Designing a minibinder against an Aeropyrum thioredoxin domain-containing protein

Target sequence: METKVPGPGSQHGIYVYNPEDGGWRLHRVDGGALDPKELGDGVVVVYFDNALCPACRLQDRYWLEVVSKYSGDSRVKFVVVLCDWFSQNCSSKAAAESFNHYRIGASPTIAVFAVKNGEVVYKEYLEGVRPSNIIQLYIDRALKAYTS

Starting minibinder: QLQEEIAEAMEEALEAFEERYEGFEKEEFDELLASAVEAMQMEEEKNPPVSKEEFFEKLEEEFEEAVEERRRRR

Structure prediction before any mutation:
């Protein structure tokens, strides 16, 4: 399986997966931290990705497996926040502030949010490399919170 | 440069390990590999690799340790 996740060589910023073309669209580079609510109601899965982190290169493969599995479910949105190395080495204000705002201290980290009626009703963090089945478990929990 | 070479080395290692360790079920292989990469990342803070060959050797050592540790628990 090939990885096309924003990574080494990519512009730093916040990317959103577009299921219509199967690619990552640069959502923004400037402005403040990612707000899970800015993408509307649903489950928002955020991958905090460091270009200088070898573990992220493995996480990319598991990440794409999960993205592929949920790409047909419009309730689930996938976001990559890309820096070289946390806020310390990042050319995007939006990405750097996202790392800081969510107090991301491990690489990789995946955050899973559920947003219902404009409010975050589920929030969990997965630190370290996580296989696809573990990521899916948390997405399904977030979906349950979203639909309850 | 070295970060791009390490990314290439990870891809090459994954292909080699999938072939070498094809007897593992996918979920078990993924768990072992994730454990090995996490262990390697902690060791890199002390002894960073200087080449992609050294990266591969270190990852292989960590993978084999993860396999041995799992066998001890079963």
């Amino acid at each position: 399986m090939e990885t096309k996740v924003p990574g080494p060589g990519s512009q730093h910023g916040i990317y959103v997966y577009n299921p219509e073309d199967g690619g990552w669209r640069l959502h923004r580079v400037d402005g403040g931290a990612l707000d899970p609510k800015e993408l509307g109601d649903g489950v928002v899965v955020v991958y905090f990705d460091n270009a200088l982190c070898p573990a992220c290169r493995l996480q990319d493969r598991y990440w794409l497996e999960v993205v592929s599995k949920y790409s047909g479910d419009s309730r689930v949105k996938f976001v990559v926040v890309l820096c070289d190395w946390f806020s310390q080495n990042c050319s995007s204000k939006a990405a750097a502030e996202s790392f800081n705002h969510y107090r991301i201290g491990a690489s990789p980290t995946i955050a899973v949010f559920a947003v219902k009626n404009g409010e975050v009703v589920y929030k969990e963090y997965l630190e370290g490399v996580r296989p696809s089945n573990i990521i899916q478990l948390y997405i399904d929990r977030a979906l349950k919170a979203y639909t309850s | 440069q070295l970060q791009e070479e390490i990314a290439e080395a990870m891809e090459e290692a994954l292909e080699a390990f999938e072939e070498r360790y094809e007897g593992f079920e996918k979920e078990e292989f993924d768990e072992l590999l994730a454990s090995a990469v996490e262990a390697m990342q902690m060791e890199e803070e002390k002894n960073p690799p200087v080449s992609k060959e050294e990266f591969f050797e270190k990852l292989e050592e960590e993978f084999e340790e993860a396999v041995e540790e799992r066998r001890r628990r079963r």

Every structure and outcome here comes from computation, with no affinity measured.

What happens with E4R/E61R, which reverses two binder charges that have no steady contact with the target? The pair is predicted to boost binding, and this variant becomes the parent, the design on which further swaps are made. Binder Arg4 lies against target Leu52 and forms a salt bridge with Asp84, while the swap in helix 3 stays clear of the interface. Arginine's reach and positive charge at position 4 are the likelier explanation.

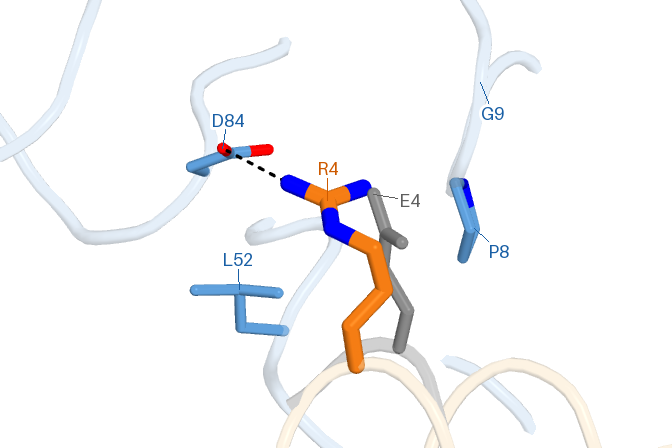
E4R near target Pro8, Gly9, Leu52 and Asp84, with the old binder laid onto the new pose, the old side chain gray, the new one orange and target residues blue. In every panel, a dashed line is a polar contact in that particular model; the description keeps to bonds found in a majority of the models.

How does L14P/D30L/L33I fare? Binder Leu14 and Leu33 both touch target Leu58, Leu14 also meets Arg61, and Asp30 contacts Tyr62 and Pro131. Predicted binding diminishes sharply, and no reliable pose emerges. Proline may disrupt helix 1, though the other swaps could share the blame.

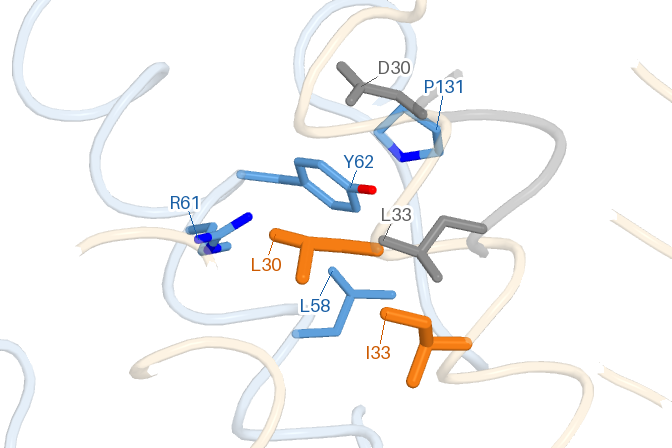
D30L/L33I laid onto the parent's pose, near target Leu58, Arg61, Tyr62 and Pro131.

What about L2K/R4E, which changes the binder's noncontacting Leu2 and returns Arg4, the partner of target Leu52 and Asp84, to glutamate? This is predicted to diminish binding. Lys2 makes no lasting contact, and Glu4 only grazes the target's Pro8 and Gly9. Losing the salt bridge plausibly contributes.

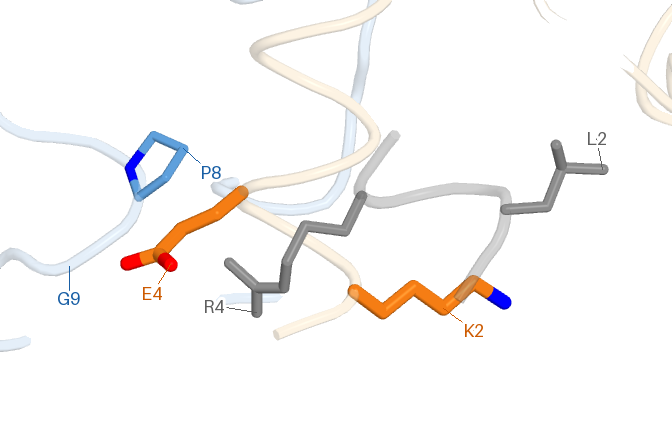
L2K/R4E with target Pro8 and Gly9, the old binder laid onto the new pose.

Where does A7V/E38N lead? Binder Ala7 touches target Leu52, while Glu38, in helix 2, rests on Gly128 and hydrogen-bonds to the Val129 backbone. A boost in binding is predicted, making this the new parent. Val7 spans the target's Leu52, Pro54 and Arg57, and Asn38 keeps the hydrogen bond while adding packing against Val129. Either closer fit could explain the gain.

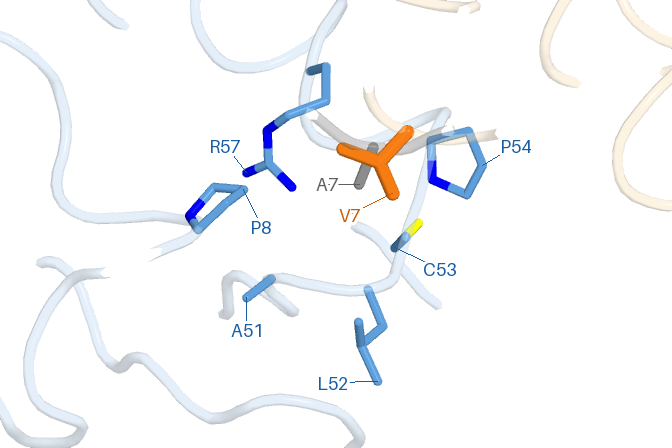
A7V among target Pro8, Ala51, Leu52, Cys53, Pro54 and Arg57.

Does I6L/F29L matter, given that binder Ile6 leans on target Pro54 and Phe29 has no regular partner? Predicted binding is essentially unchanged, so the parent stays. Leu6 only brushes Pro54, Leu29 remains off the interface, and binder Leu33 loses touch with target Leu58. These small losses appear tolerable.

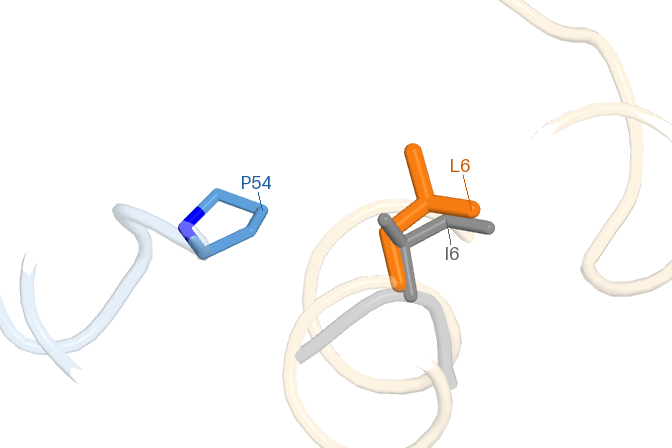
I6L beside target Pro54.

What comes of R4I/V7W? In this parent, binder Arg4 touches only target Leu52, and Val7 covers Leu52, Pro54 and Arg57. The swaps are predicted to diminish binding greatly. Ile4 falls out of contact, and Trp7 reaches the target's Pro8 and Arg57 but gives up Leu52 and Pro54. Its ring may be too large for the space valine fills.

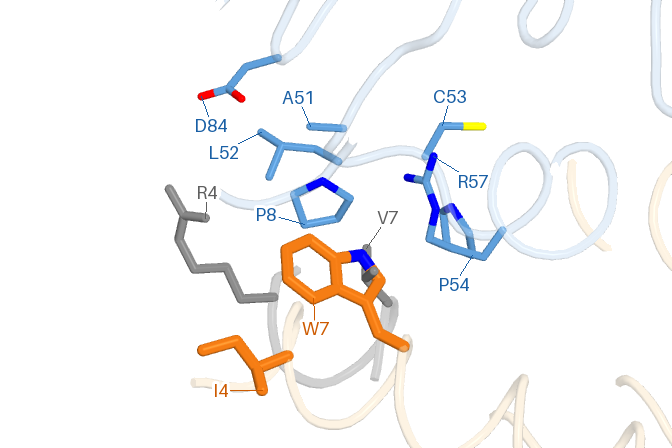
R4I/V7W near target Pro8, Ala51, Leu52, Cys53, Pro54, Arg57 and Asp84.

And V7E/N38L, which replaces that same valine along with binder Asn38, the hydrogen-bond partner of target Val129? Predicted binding drops steeply. Glu7 retains only the target's Arg57, and Leu38 makes no steady contact. A charge probably suits the Leu52 and Pro54 surface poorly, and leucine's side chain cannot hydrogen-bond.

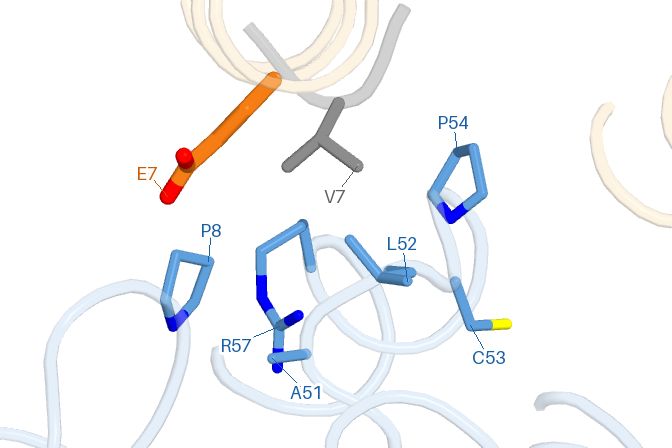
V7E among target Pro8, Ala51, Leu52, Cys53, Pro54 and Arg57.

What does R4I/L33F do, with binder Arg4 lying on target Leu52 and Leu33 on Leu58? It is predicted to diminish binding. Ile4 again loses contact, while Phe33 still meets Leu58. Binder Asp30 loses its backbone hydrogen bond to target Tyr62, and binder Phe55 leaves Pro54, so the larger ring may be nudging the helices out of place.

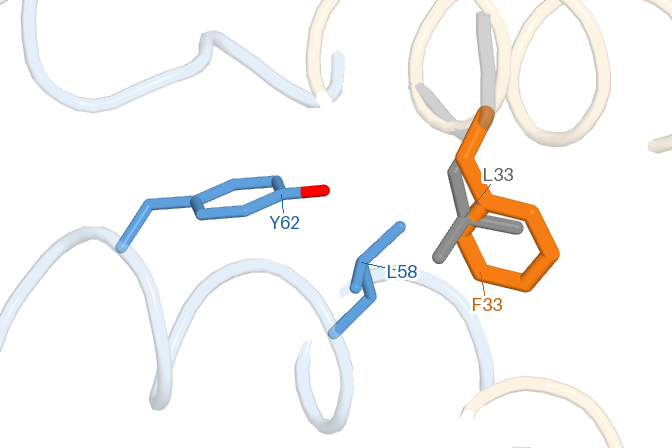
L33F beside target Leu58 and Tyr62.

How about N38M/Q41H, where binder Asn38 and Gln41 hydrogen-bond to the backbones of target Val129 and Ser107, respectively? Binding is predicted to diminish. His41 preserves its bond, whereas Met38 covers the target's Gly128 and Val129 without one. That missing bond is a reasonable suspect, since exposed loop backbone suits a polar partner.

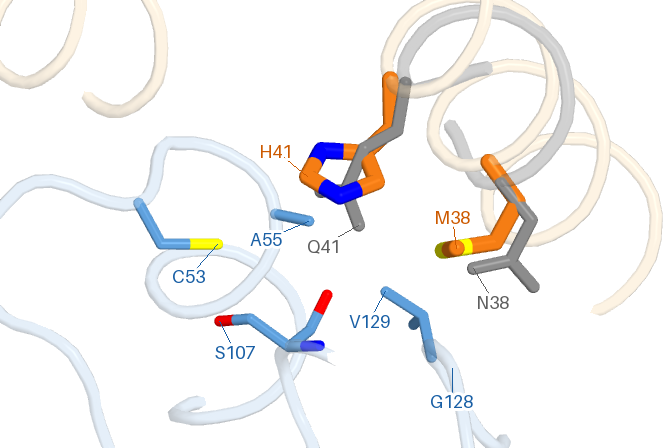
N38M/Q41H near target Cys53, Ala55, Ser107, Gly128 and Val129.

What follows from E18D/D30P/L33M? Binder Glu18 forms a salt bridge with target Arg61, Asp30 meets Tyr62, and Leu33 meets Leu58. The prediction is greatly diminished binding. The shorter Asp18 misses Arg61, Pro30 touches Tyr62 without the hydrogen bond, and Met33 keeps Leu58. Binder Lys26 also loses its salt bridge with target Glu65, perhaps because proline distorts helix 2.

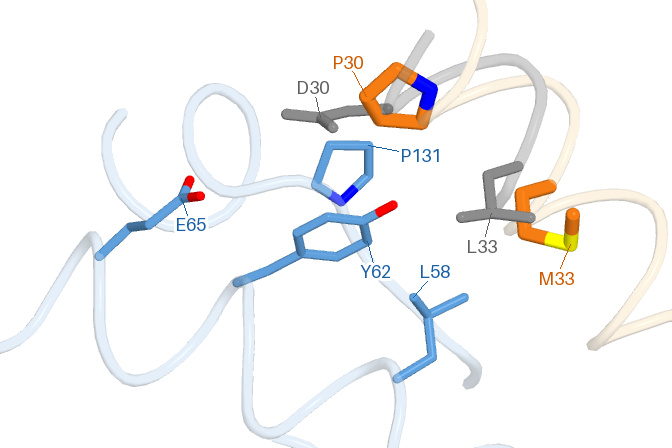
D30P/L33M near target Leu58, Tyr62, Glu65 and Pro131.

How does the interface take E15L/A34E, when binder Glu15 skims target Arg61 and Ala34 sits against Val129 and Pro131? Modelled binding diminishes. Both replacements keep those contacts, but binder Asn38 loses target Gly128. Putting a long, charged side chain against two nonpolar residues may be the cost.

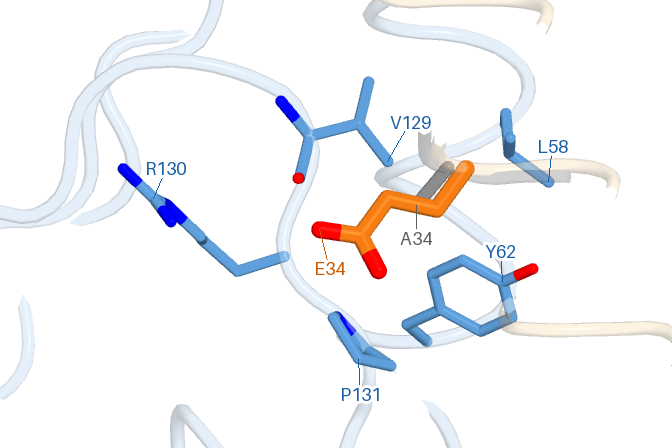
A34E near target Leu58, Tyr62, Val129, Arg130 and Pro131.

What of E15M/E18R/Q41F? Binder Glu15 grazes target Arg61, Glu18 pairs with it, and Gln41 bonds to the Ser107 backbone. Together they are predicted to diminish binding severely. Met15 still grazes Arg61, but Arg18, now of like charge, makes no contact. Phe41 settles on the target's Pro54 and Ala55, while binder Phe55 loses Pro54. The added packing seemingly cannot repay two lost polar links.

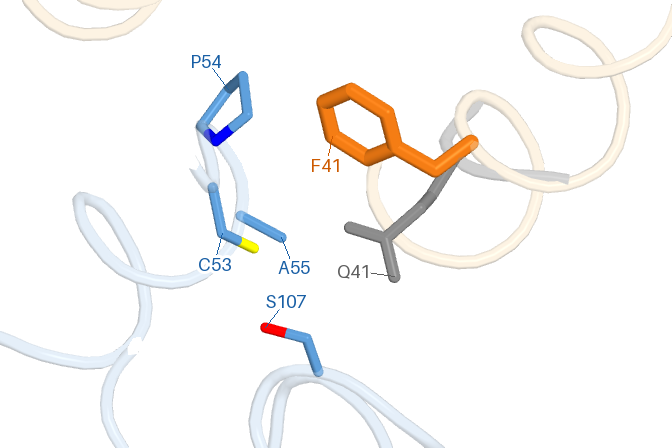
Q41F near target Cys53, Pro54, Ala55 and Ser107.

Where does R4I/E11D/F55W land, given that binder Arg4, Glu11 and Phe55 rest on target Leu52, Arg57 and Pro54, respectively? Predicted binding holds about level, and the parent is kept. Ile4 brushes Leu52, Asp11 makes a backbone hydrogen bond with target Arg61, and Trp55 stays on Pro54. Unless the other swaps compensate, Arg4 is dispensable here, suggesting that R4I's companions drove the earlier losses.

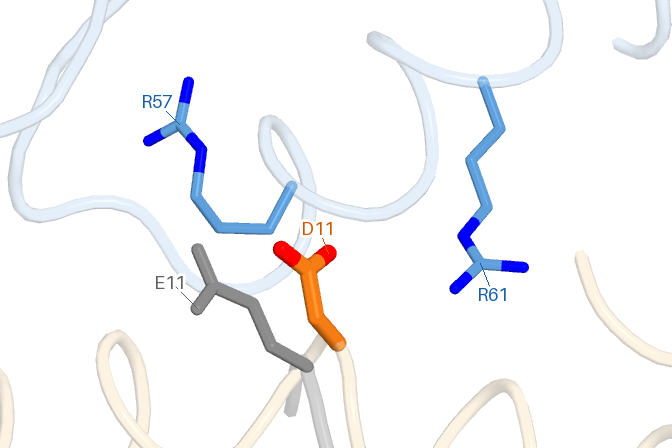
E11D beside target Arg57 and Arg61.

What is the effect of E15R/K26L, with binder Glu15 just reaching target Arg61 and Lys26 salt-bridged to Glu65? Predicted binding is much diminished. Neither new residue holds a contact. Leucine cannot pair with Glu65, and Arg15 may be repelled by the target's Arg61, so both swaps plausibly spoil the charge match.

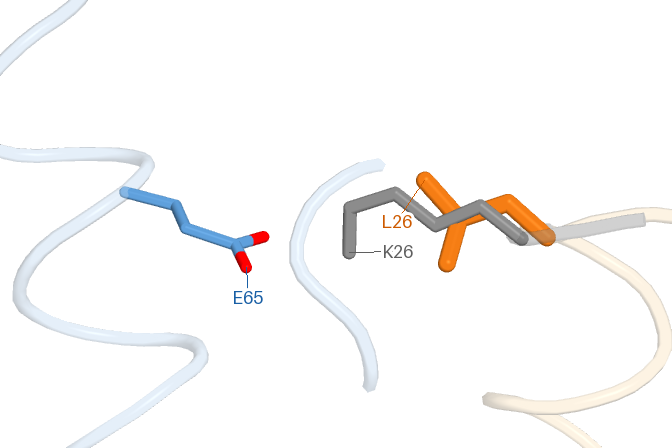
K26L beside target Glu65.

What would L14I/L33D do, since binder Leu14 and Leu33 share target Leu58 and Leu14 also reaches Arg61? The pair is predicted to diminish binding. Ile14 keeps only Leu58, and Asp33 merely skims the target's Leu58, Arg61 and Tyr62. Aspartate is probably too short and polar to cover that leucine.

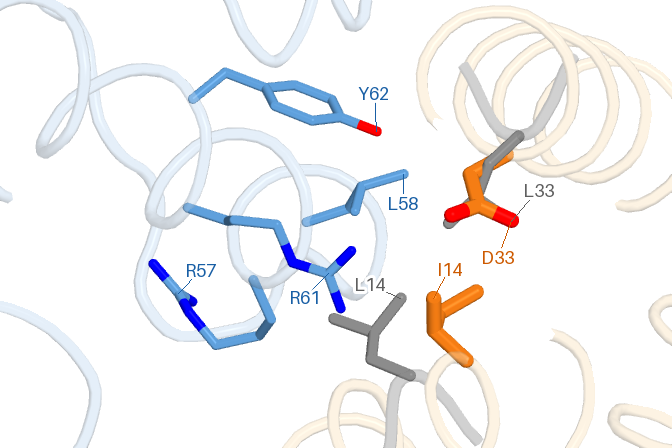
L14I/L33D near target Arg57, Leu58, Arg61 and Tyr62.

And I6L/L14I/A66L? Binder Ile6 touches target Pro54, Leu14 touches Leu58 and Arg61, and Ala66, in helix 3, has no steady partner. This combination is predicted to boost binding and becomes the parent. Leu6 grazes Pro54, Ile14 keeps both partners, Leu66 stays off the interface, and binder Met10 regains target Arg57. These contacts do little to explain the gain, but it points to L33D as the liability in the previous trial.

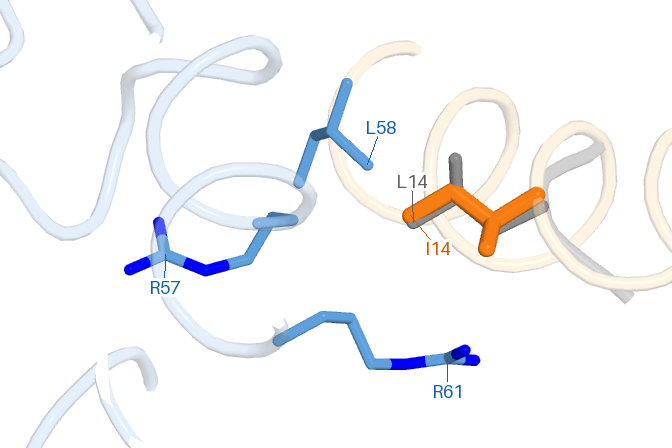
L14I beside target Arg57, Leu58 and Arg61.

Does G23D/M42R make a difference, when neither binder Gly23, in a loop, nor Met42, in helix 2, steadily touches the target? Predicted binding hardly moves, and the parent stands. Neither replacement finds a partner, which likely explains the indifference.

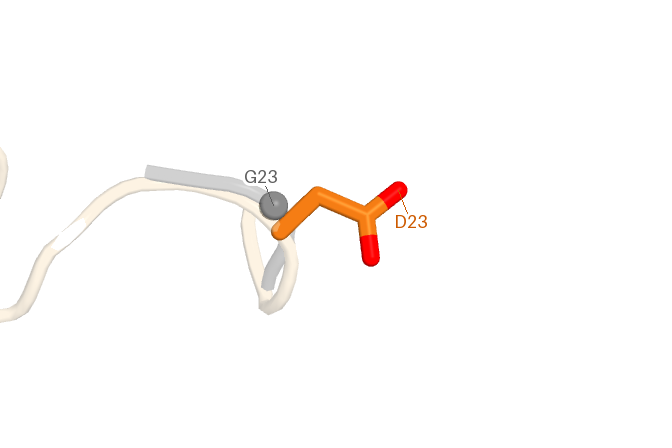
G23D, with no target residue close enough to be drawn.

The best design overall carries E4R/I6L/A7V/L14I/E38N/E61R/A66L and is predicted to bind far better than the starting one, with a confidently modelled interface.

Final minibinder: QLQRELVEAMEEAIEAFEERYEGFEKEEFDELLASAVNAMQMEEEKNPPVSKEEFFEKLEREFEELVEERRRRR

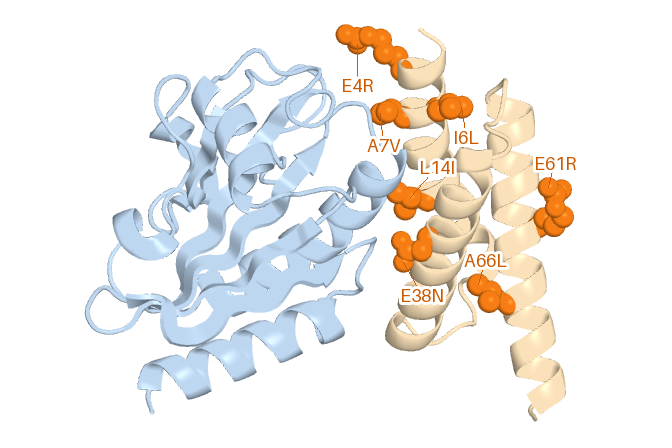
The final complex, with the target pale blue, the binder pale orange and side chains that differ from the start as orange spheres.

So what does this target want? The predictions favor a nonpolar core over its Leu52, Pro54, Ala55 and Leu58, supplied by binder Val7, Met10, Ile14, Leu33, Val37 and Phe55, with a small Ala34 against target Val129 and Pro131. Position 7 appears to suit a compact hydrophobic side chain, and position 33 leucine. Arg4 accompanies an early gain but has no steady contact in the final model.

Around that core, the predictions favor binder Glu18 opposite target Arg61, binder Lys26 opposite Glu65, and binder Asp30 at Tyr62. They also favor hydrogen-bonding side chains at binder positions 38 and 41, facing the backbones of target Val129 and Ser107. They disfavor proline within the contacting helices, bulk or charge at binder positions 7 and 33, charge at 34, and loss of either salt bridge. Since every trial combines swaps, each of these preferences remains an inference.